Designing a minibinder for a Nocardia sigma-70 region 4 protein

The surface this binder covered was a patchwork of helices and loops, lined with leucine, valine and proline and dotted with arginines. It belonged to an RNA polymerase sigma-70 region 4 domain-containing protein from Nocardia, and our sequence may represent just one domain. All the structures and binding outcomes here came from computation, and none was measured.

The target sequence: MPVVSPVVRVSGDISLVDCPPRSVRLPLPAADVLTAAARGRRPAIAELLRFTRVFVTGYCRAGLGTIRLSDELAVQVCEAVVGGWPAAHAAGRDFLEFAYSTARRAVRVCRYEVPSCSPLTPLTDLQREIVTLRVVLGLSVSETAAALRIPMLEVHRDSGRALKTLSARPHRRIA

The starting binder, 64 residues long: MEFEELKKKVEKEIKEHAKEAGSEGAKGIVEYFEEQEDRFKDEEFLRFWANFYLRLIDLVAENQ

Structure prediction before any mutation:
């Protein structure tokens, strides 16, 4: 499995110094692409796979302590997401919710606690998921709410609390 | 490039980005990175999380 992803693509083209400050991610495929992929149309599946690789790779890396293990898991999760999408789509599931829940379950099987080296350790469990989706993966508030199946207002509020925690002085950070 | 040189380069980039953002929250993120930098084990892990700090600065600056 090639390990090229939008995060790697941005970093791989240019050193970290030249990486743009704002998130550069592939847009979520349009609804007609998601439907076509569920029906087996090859160009739509390829587009879905490109998005899914970025999404899943970033999620797995944020959740695990080593890049190699994370990327090995991400291959398996991408296969499960793309392969399972026809059934999930037929069941009426939102794609981001489906991809997120699949990745989250895989990561939880491998590790139940945030690695001690993770910058996200000061956050609550929900805040870590929100920050991962919003900041690491660059999802909007509405996309994050869809993935987590919670109200947008809750995403907004807990994003703000998480940002305050991470931006506060170290001795005043409270999980 | 040596890992310690990479860490210094990453720190410089994060500090410069925080200056451009100009918010008190962005300064807090720099301090948070400095607290965490001994925890980064290797180059690949550092490169992945460096982008996190840059994006976090942007988001914090937007929210004040």
């Amino acid at each position: 499995m090639p390990v090229v992803s939008p995060v790697v693509r941005v970093s791989g083209d240019i050193s970290l110094v030249d990486c743009p400050p704002r998130s550069v991610r592939l847009p979520l495929p349009a609804a007609d692409v998601l439907t076509a992929a569920a029906r087996g149309r090859r160009p739509a599946i390829a587009e879905l796979l490109r998005f899914t690789r970025v999404f899943v790779t970033g999620y797995c890396r944020a959740g695990l302590g080593t890049i190699r293990l994370s990327d090995e898991l991400a291959v398996q999760v991408c296969e499960a997401v793309v392969g399972g999408w026809p059934a999930a789509h037929a069941a009426g599931r939102d794609f981001l919710e489906f991809a997120y829940s699949t990745a989250r379950r895989a990561v939880r099987v491998c590790r139940y606690e945030v690695p001690s080296c993770s910058p996200l350790t000061p956050l609550t469990d929900l805040q870590r998921e929100i920050v991962t989706l919003r900041v690491v993966l660059g999802l909007s508030v509405s996309e994050t709410a869809a993935a987590l199946r919670i109200p947008m207002l809750e995403v907004h509020r807990d994003s703000g609390r998480a940002l305050k925690t991470l931006s506060a002085r170290p001795h005043r950070r409270i999980a | 490039m040596e890992f310690e040189e990479l860490k210094k380069k990453v720190e410089k980039e994060i500090k410069e980005h925080a200056k451009e953002a100009g918010s008190e929250g962005a300064k807090g993120i720099v301090e948070y990175f400095e607290e965490q930098e001994d925890r980064f084990k290797d180059e690949e892990f550092l490169r992945f999380w460096a982008n996190f700090y840059l994006r976090l600065i942007d988001l914090v600056a937007e929210n004040q």

The binder had three helices and met the target mainly through the second and third. A script chose the edits, and each trial was built on the running best and compared with it.

Trial 1. W49Y, in the binder's third helix, was expected to give a weaker binder. The tryptophan had reached from A62 in a target helix to P119 and L120 in a target loop. Tyrosine kept only P119, the binder shifted, and its F45 lost touch with target C117. The smaller ring probably could not span the same gap.

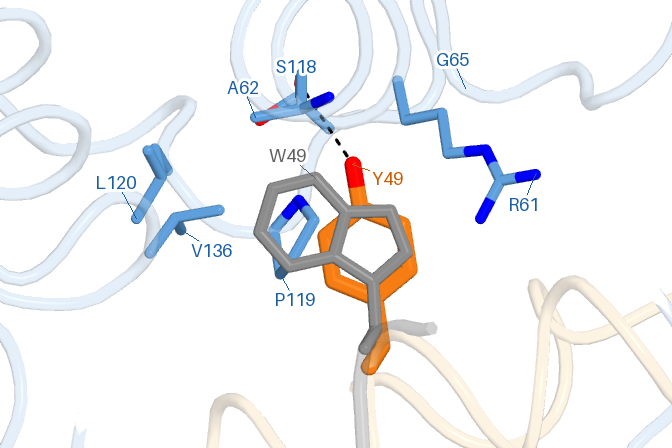
W49Y near target A62, P119 and L120, with the old side chain in gray, the new one in orange and target residues in blue. Each close-up shows one of several predicted models, with close polar atoms joined by dashes; the description keeps to bonds found in a majority of the models.

Trial 2. With W49V, computed binding went down sharply. No reliable placement of the binder emerged, so there were no new contacts to inspect. Valine is hydrophobic but short, and together with the tyrosine result this suggested that bridging target A62, P119 and L120 took a large side chain.

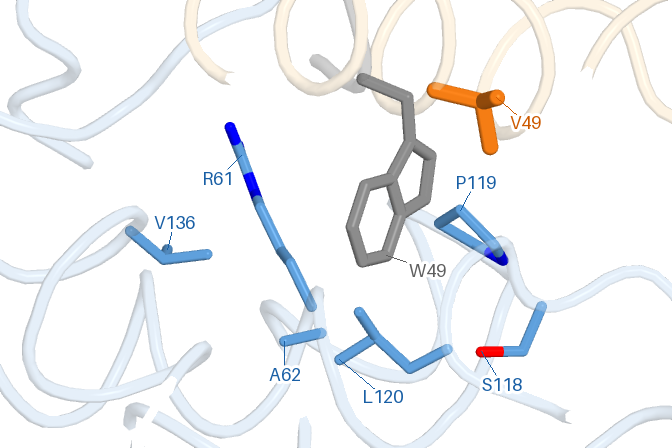
W49V beside target A62, P119 and L120.

Trial 3. Y32W, in the second helix, came out behind in the prediction. The tyrosine had rested against target P119, P122 and L166 and hydrogen-bonded to the P119 backbone. Tryptophan held on to P122 and L166 but lost P119 altogether. Extra bulk may have been hard to fit beside this loop.

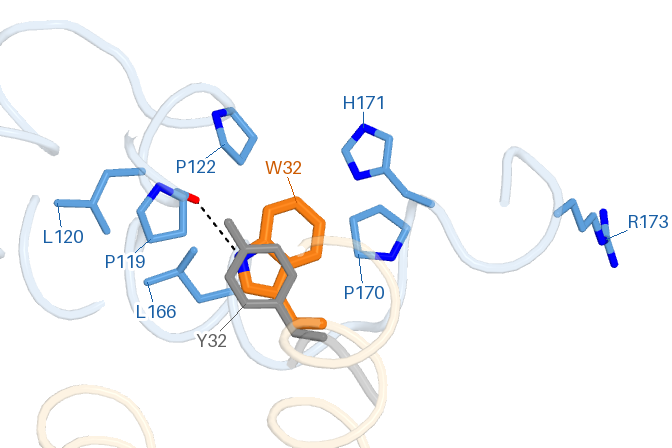
Y32W with target P119, P122 and L166.

Trial 4. F48H+D58L was predicted to be highly damaging, and the complex could not be modelled with confidence. In the binder's third helix, F48 had nestled among target G58, R61, A62 and V136, whereas D58 only grazed P21 and R22. A more polar ring in that snug site was a plausible cause, but removing an acid near an arginine could also have mattered.

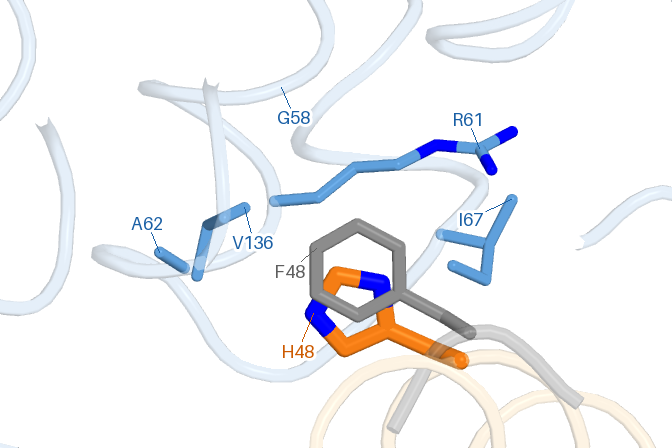
F48H among target G58, R61, A62 and V136.

Trial 5. F52S was expected to make a much weaker binder. This phenylalanine, midway along the third helix, had covered target P119, L120, V131 and V135. With serine, the binder found no dependable position. A small polar side chain presumably left that greasy patch unfilled.

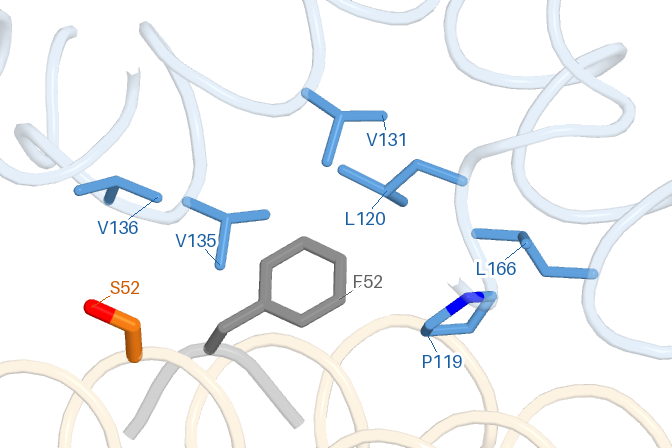
F52S facing target P119, L120, V131 and V135.

Trial 6. F48D+V60Y fell far behind in the prediction, again without a trustworthy complex. The first edit put a charge where a ring had lain against target A62 and V136. The second put a large ring where valine had met target L163 and S167, near the end of the third helix. Either could have been responsible.

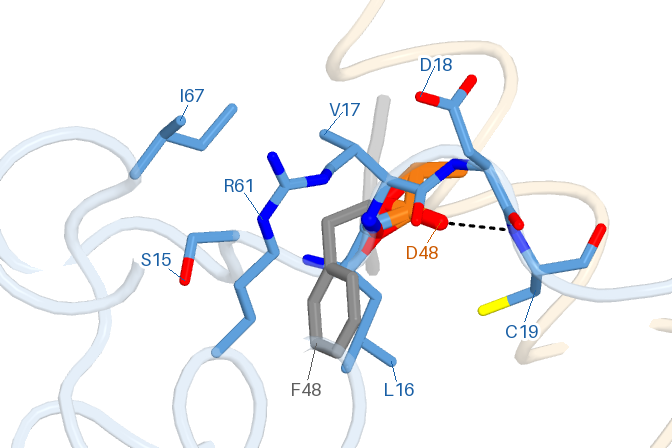
F48D with target L16, V17, R61 and I67.

Trial 7. Computed binding dropped steeply with E31T+L56H, and the binder's placement became uncertain. Its E31, in the second helix, had made no consistent contact, while L56, in the third, had sat against target V135, L163 and L166. Histidine is a poor chemical match for such neighbors, but the pairing left each edit's share unknown.

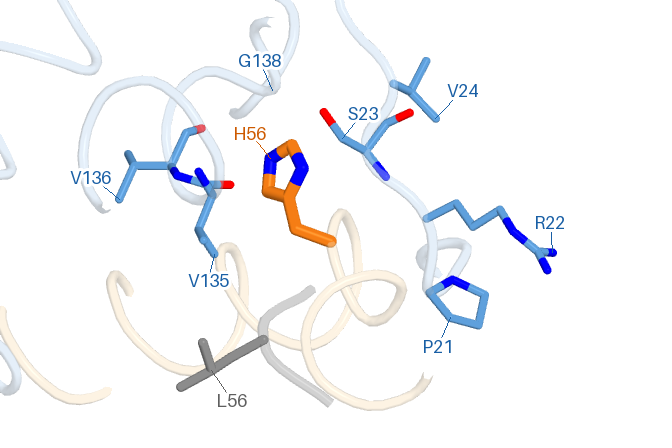
L56H, with the variant superimposed on the earlier design's pose, shown with target R22, V135 and V136.

Trial 8. H17Y+E31D was predicted to be tolerated, leaving binding about level. In the first helix, histidine had touched target P21, while tyrosine merely brushed V7. The binder moved, and its new D31 formed a salt bridge with target R169. A gain and a loss may have cancelled, and the starting design remained the running best.

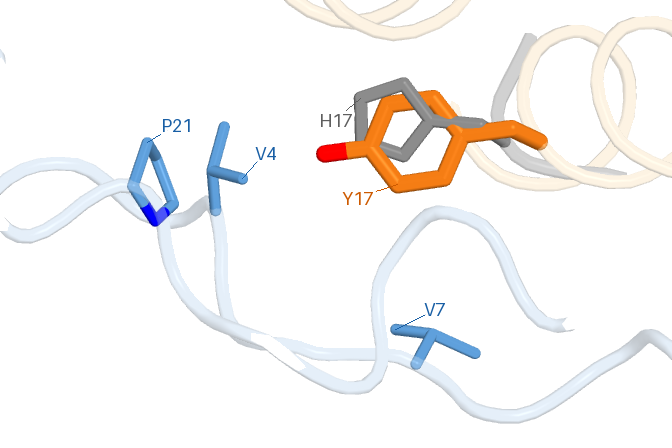
H17Y near target V4, V7 and P21.

Trial 9. E31Q alone was predicted to be severely damaging. No convincing complex formed, although the glutamate had lacked a steady partner, so direct contacts did not explain the result. Glutamine keeps roughly the same shape without the charge, hinting that an acid near target R169 was useful. It also meant that L56H could not safely take all the blame in trial 7.

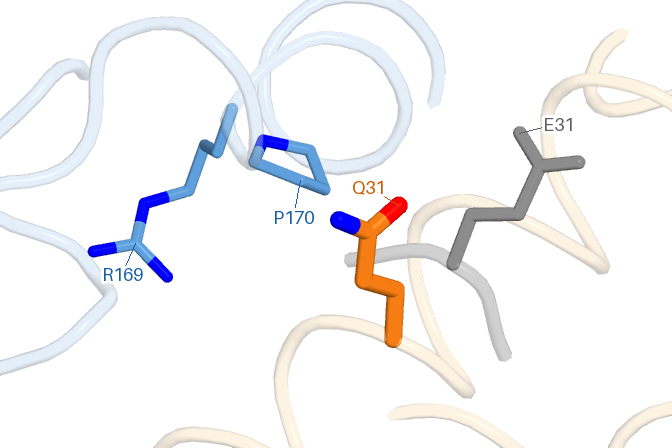
E31Q beside target R169 and P170.

Trial 10. N51E+L59M, both in the third helix, came out far ahead in the prediction and became the running best. The asparagine had skimmed target V7, L16 and C19; in a shifted pose, glutamate made similarly light contact with R9, V17 and R22. Leucine had touched only target L163, whereas methionine also reached R134 and V135. An acid near arginines and a longer, flexible hydrophobic chain both made chemical sense, but neither was tested alone. Both edits were carried forward.

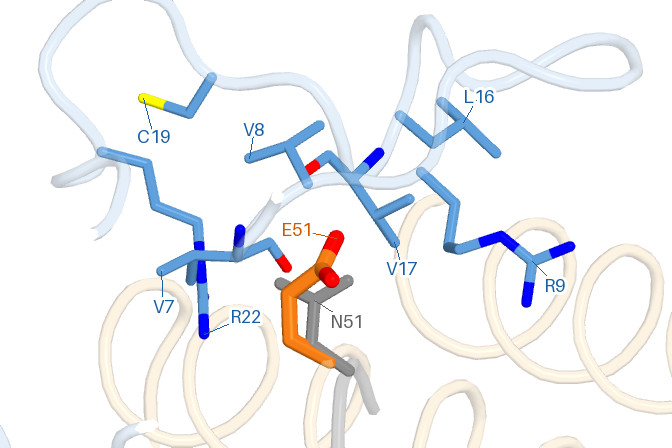
N51E near target R9, L16, V17 and R22.

Trial 11. E13K+E31R was expected to be a weaker binder than the new running best. There, E13 in the first helix had touched target I14, and E31 had lain against target R169. Lysine made no lasting contact, while arginine hydrogen-bonded to the R169 backbone and met target H171. The binder shifted, its Y32 reached R169, and its E35 gained a salt bridge to that residue. Two charge reversals facing an arginine-rich target may have outweighed these gains.

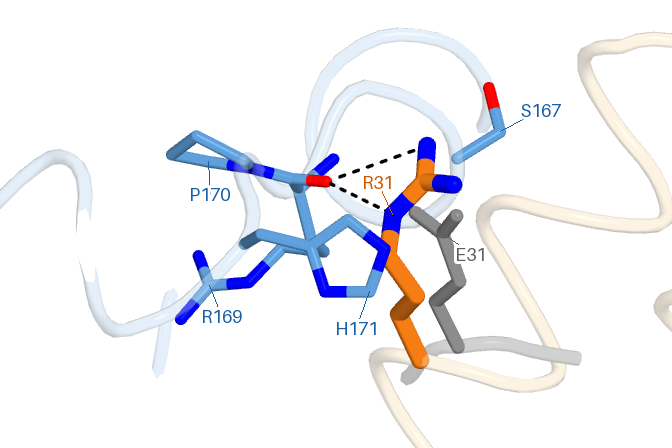
E31R with target R169, P170 and H171.

Trial 12. Y32F+E44Y sent computed binding a long way down. Phenylalanine stayed against target P119, P122 and L166 but had no hydroxyl to bond with the P119 backbone. Tyrosine at 44, in the third helix, touched target I67 just as glutamate had. Binder F45 and W49 even gained target T66 and V136, respectively. The contacts gave little account of so large a fall, and the two edits could not be separated.

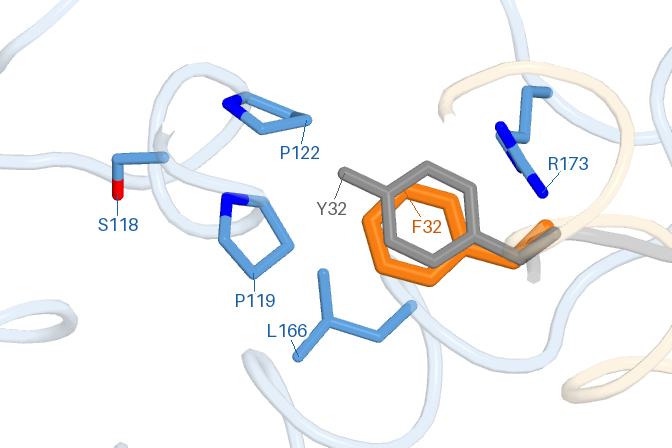
Y32F beside target P119, P122 and L166.

Trial 13. Y32L was predicted to be advantageous and joined N51E+L59M in the running best. Leucine kept only target L166, giving up P122, P119 and the backbone hydrogen bond. However, binder Q36 now lay against P119 and bonded to its backbone, and binder R39 bonded to the backbone of target S118, though F52 lost target V136. The tyrosine's hydrogen bond was therefore dispensable. A smaller side chain may have let its neighbors engage the loop, which would also fit the poorer showing of tryptophan.

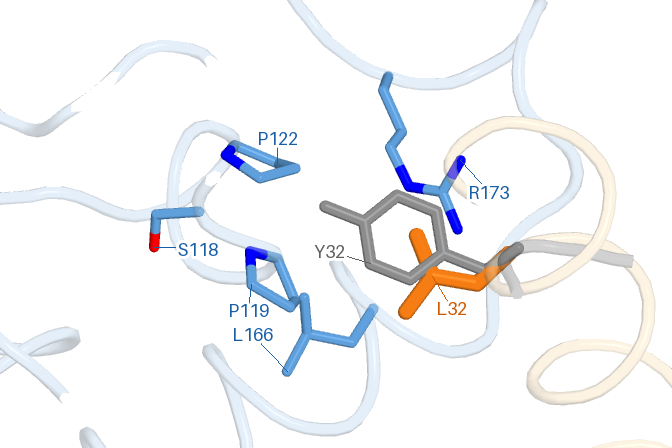
Y32L with target S118, P119, P122 and L166.

Trial 14. G25T+M59F was expected to give a far weaker binder. In the second helix, threonine pressed against target S167, which glycine had hardly reached. Phenylalanine kept methionine's partners, target V135 and L163, and added R134. The binder shifted, with W49 gaining target S118 and F52 regaining V136. Meanwhile, binder I29 left S167, and Q36 and R39 lost their hydrogen bonds to target P119 and T121. Added bulk at either position may have displaced the second helix.

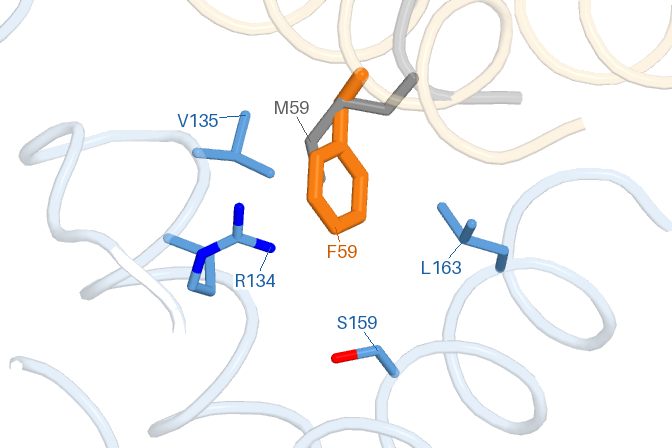
M59F near target R134, V135 and L163.

Trial 15. M1P, at the binder's amino terminus, finished well behind in the prediction. Neither residue made a stable contact with the target. Even so, binder E31 lost its salt bridge to target R169 and Q36 let go of P119, while binder L32, Q36 and R39 picked up target P119, C117 and S116, respectively. Nothing at the edited site explained these distant changes.

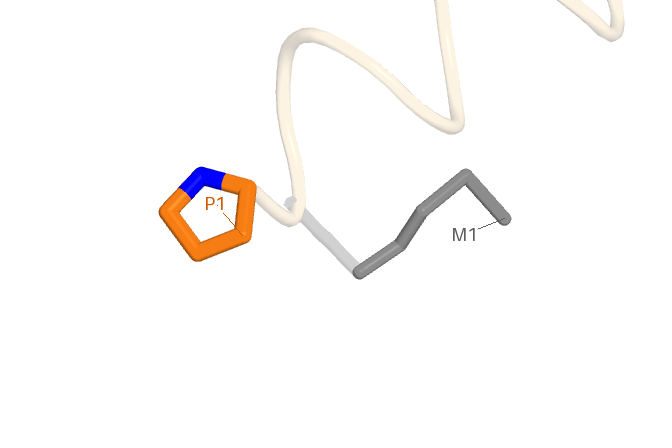
M1P, with the old binder superimposed on the new pose and no target residue near enough to draw.

Trial 16. E44P+F48Y was predicted to be very damaging. Proline still touched target I67, though it can strain a helix. Tyrosine kept target R61 and hydrogen-bonded to the G58 backbone, but lost phenylalanine's contacts with A62 and V136. Binder F52 gained V136, while R39 lost its bonds to target S118 and T121 and F40 left P119. A more polar residue at 48 had again accompanied a large drop, again alongside another edit.

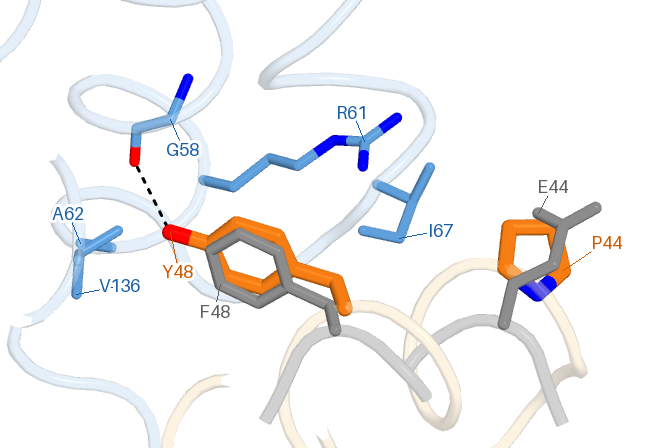
F48Y+E44P among target G58, R61, A62, I67 and V136.

Trial 17. With E44A, computed binding went down heavily. Alanine preserved the contact with target I67, but the binder moved. Its F52 gained target V136, while Q36 and R39 lost their hydrogen bonds to target P119, S118 and T121. The local contact did not explain this; glutamate's charge or length may have helped set the pose. This edit might also mean that losing E44 contributed in trials 12 and 16.

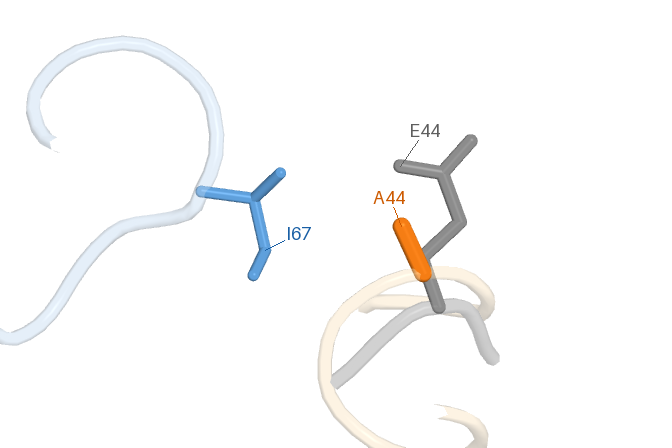
E44A beside target I67.

The best design overall came from trial 13 and carried Y32L+N51E+L59M. It was predicted to bind far better than the start, with a confidently modelled interface.

Its sequence: MEFEELKKKVEKEIKEHAKEAGSEGAKGIVELFEEQEDRFKDEEFLRFWAEFYLRLIDMVAENQ

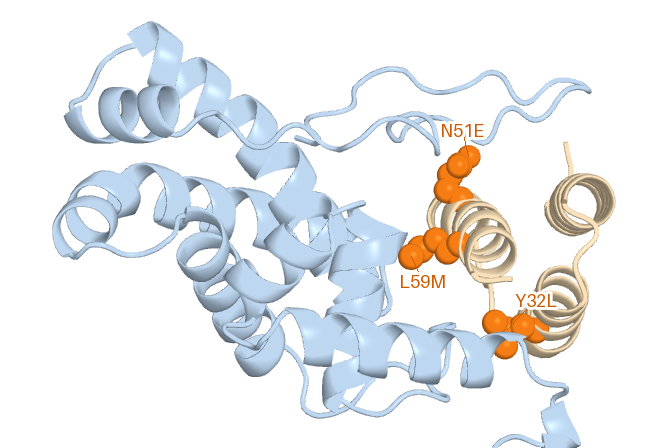
The whole final complex, with the target in pale blue, the binder in pale orange and the side chains changed from the start as orange spheres.

The predictions favored a hydrophobic face on the binder's third helix. Its clearest needs were tryptophan at 49, spanning target A62, P119 and L120, and a large nonpolar residue such as phenylalanine at 52, over P119, L120, V131 and V135. Binder F48, L56, M59 and V60 extended this face from target A62 to L163, although their evidence came only from paired edits. On the second helix, the predictions preferred leucine to a large ring at 32, with binder Q36 and R39 hydrogen-bonding to the target loop from S118 to T121.

Around that core, the models favored acids. Binder E31 and E35 formed salt bridges with target R169 and R173, respectively, and binder E51 and D58 with target R22. Glutamate was also preferred at 44, for reasons the contacts left open. The predictions argued against shrinking the central aromatic residues, making the hydrophobic face more polar, removing the negative charge at 31 or 44, and starting the chain with proline.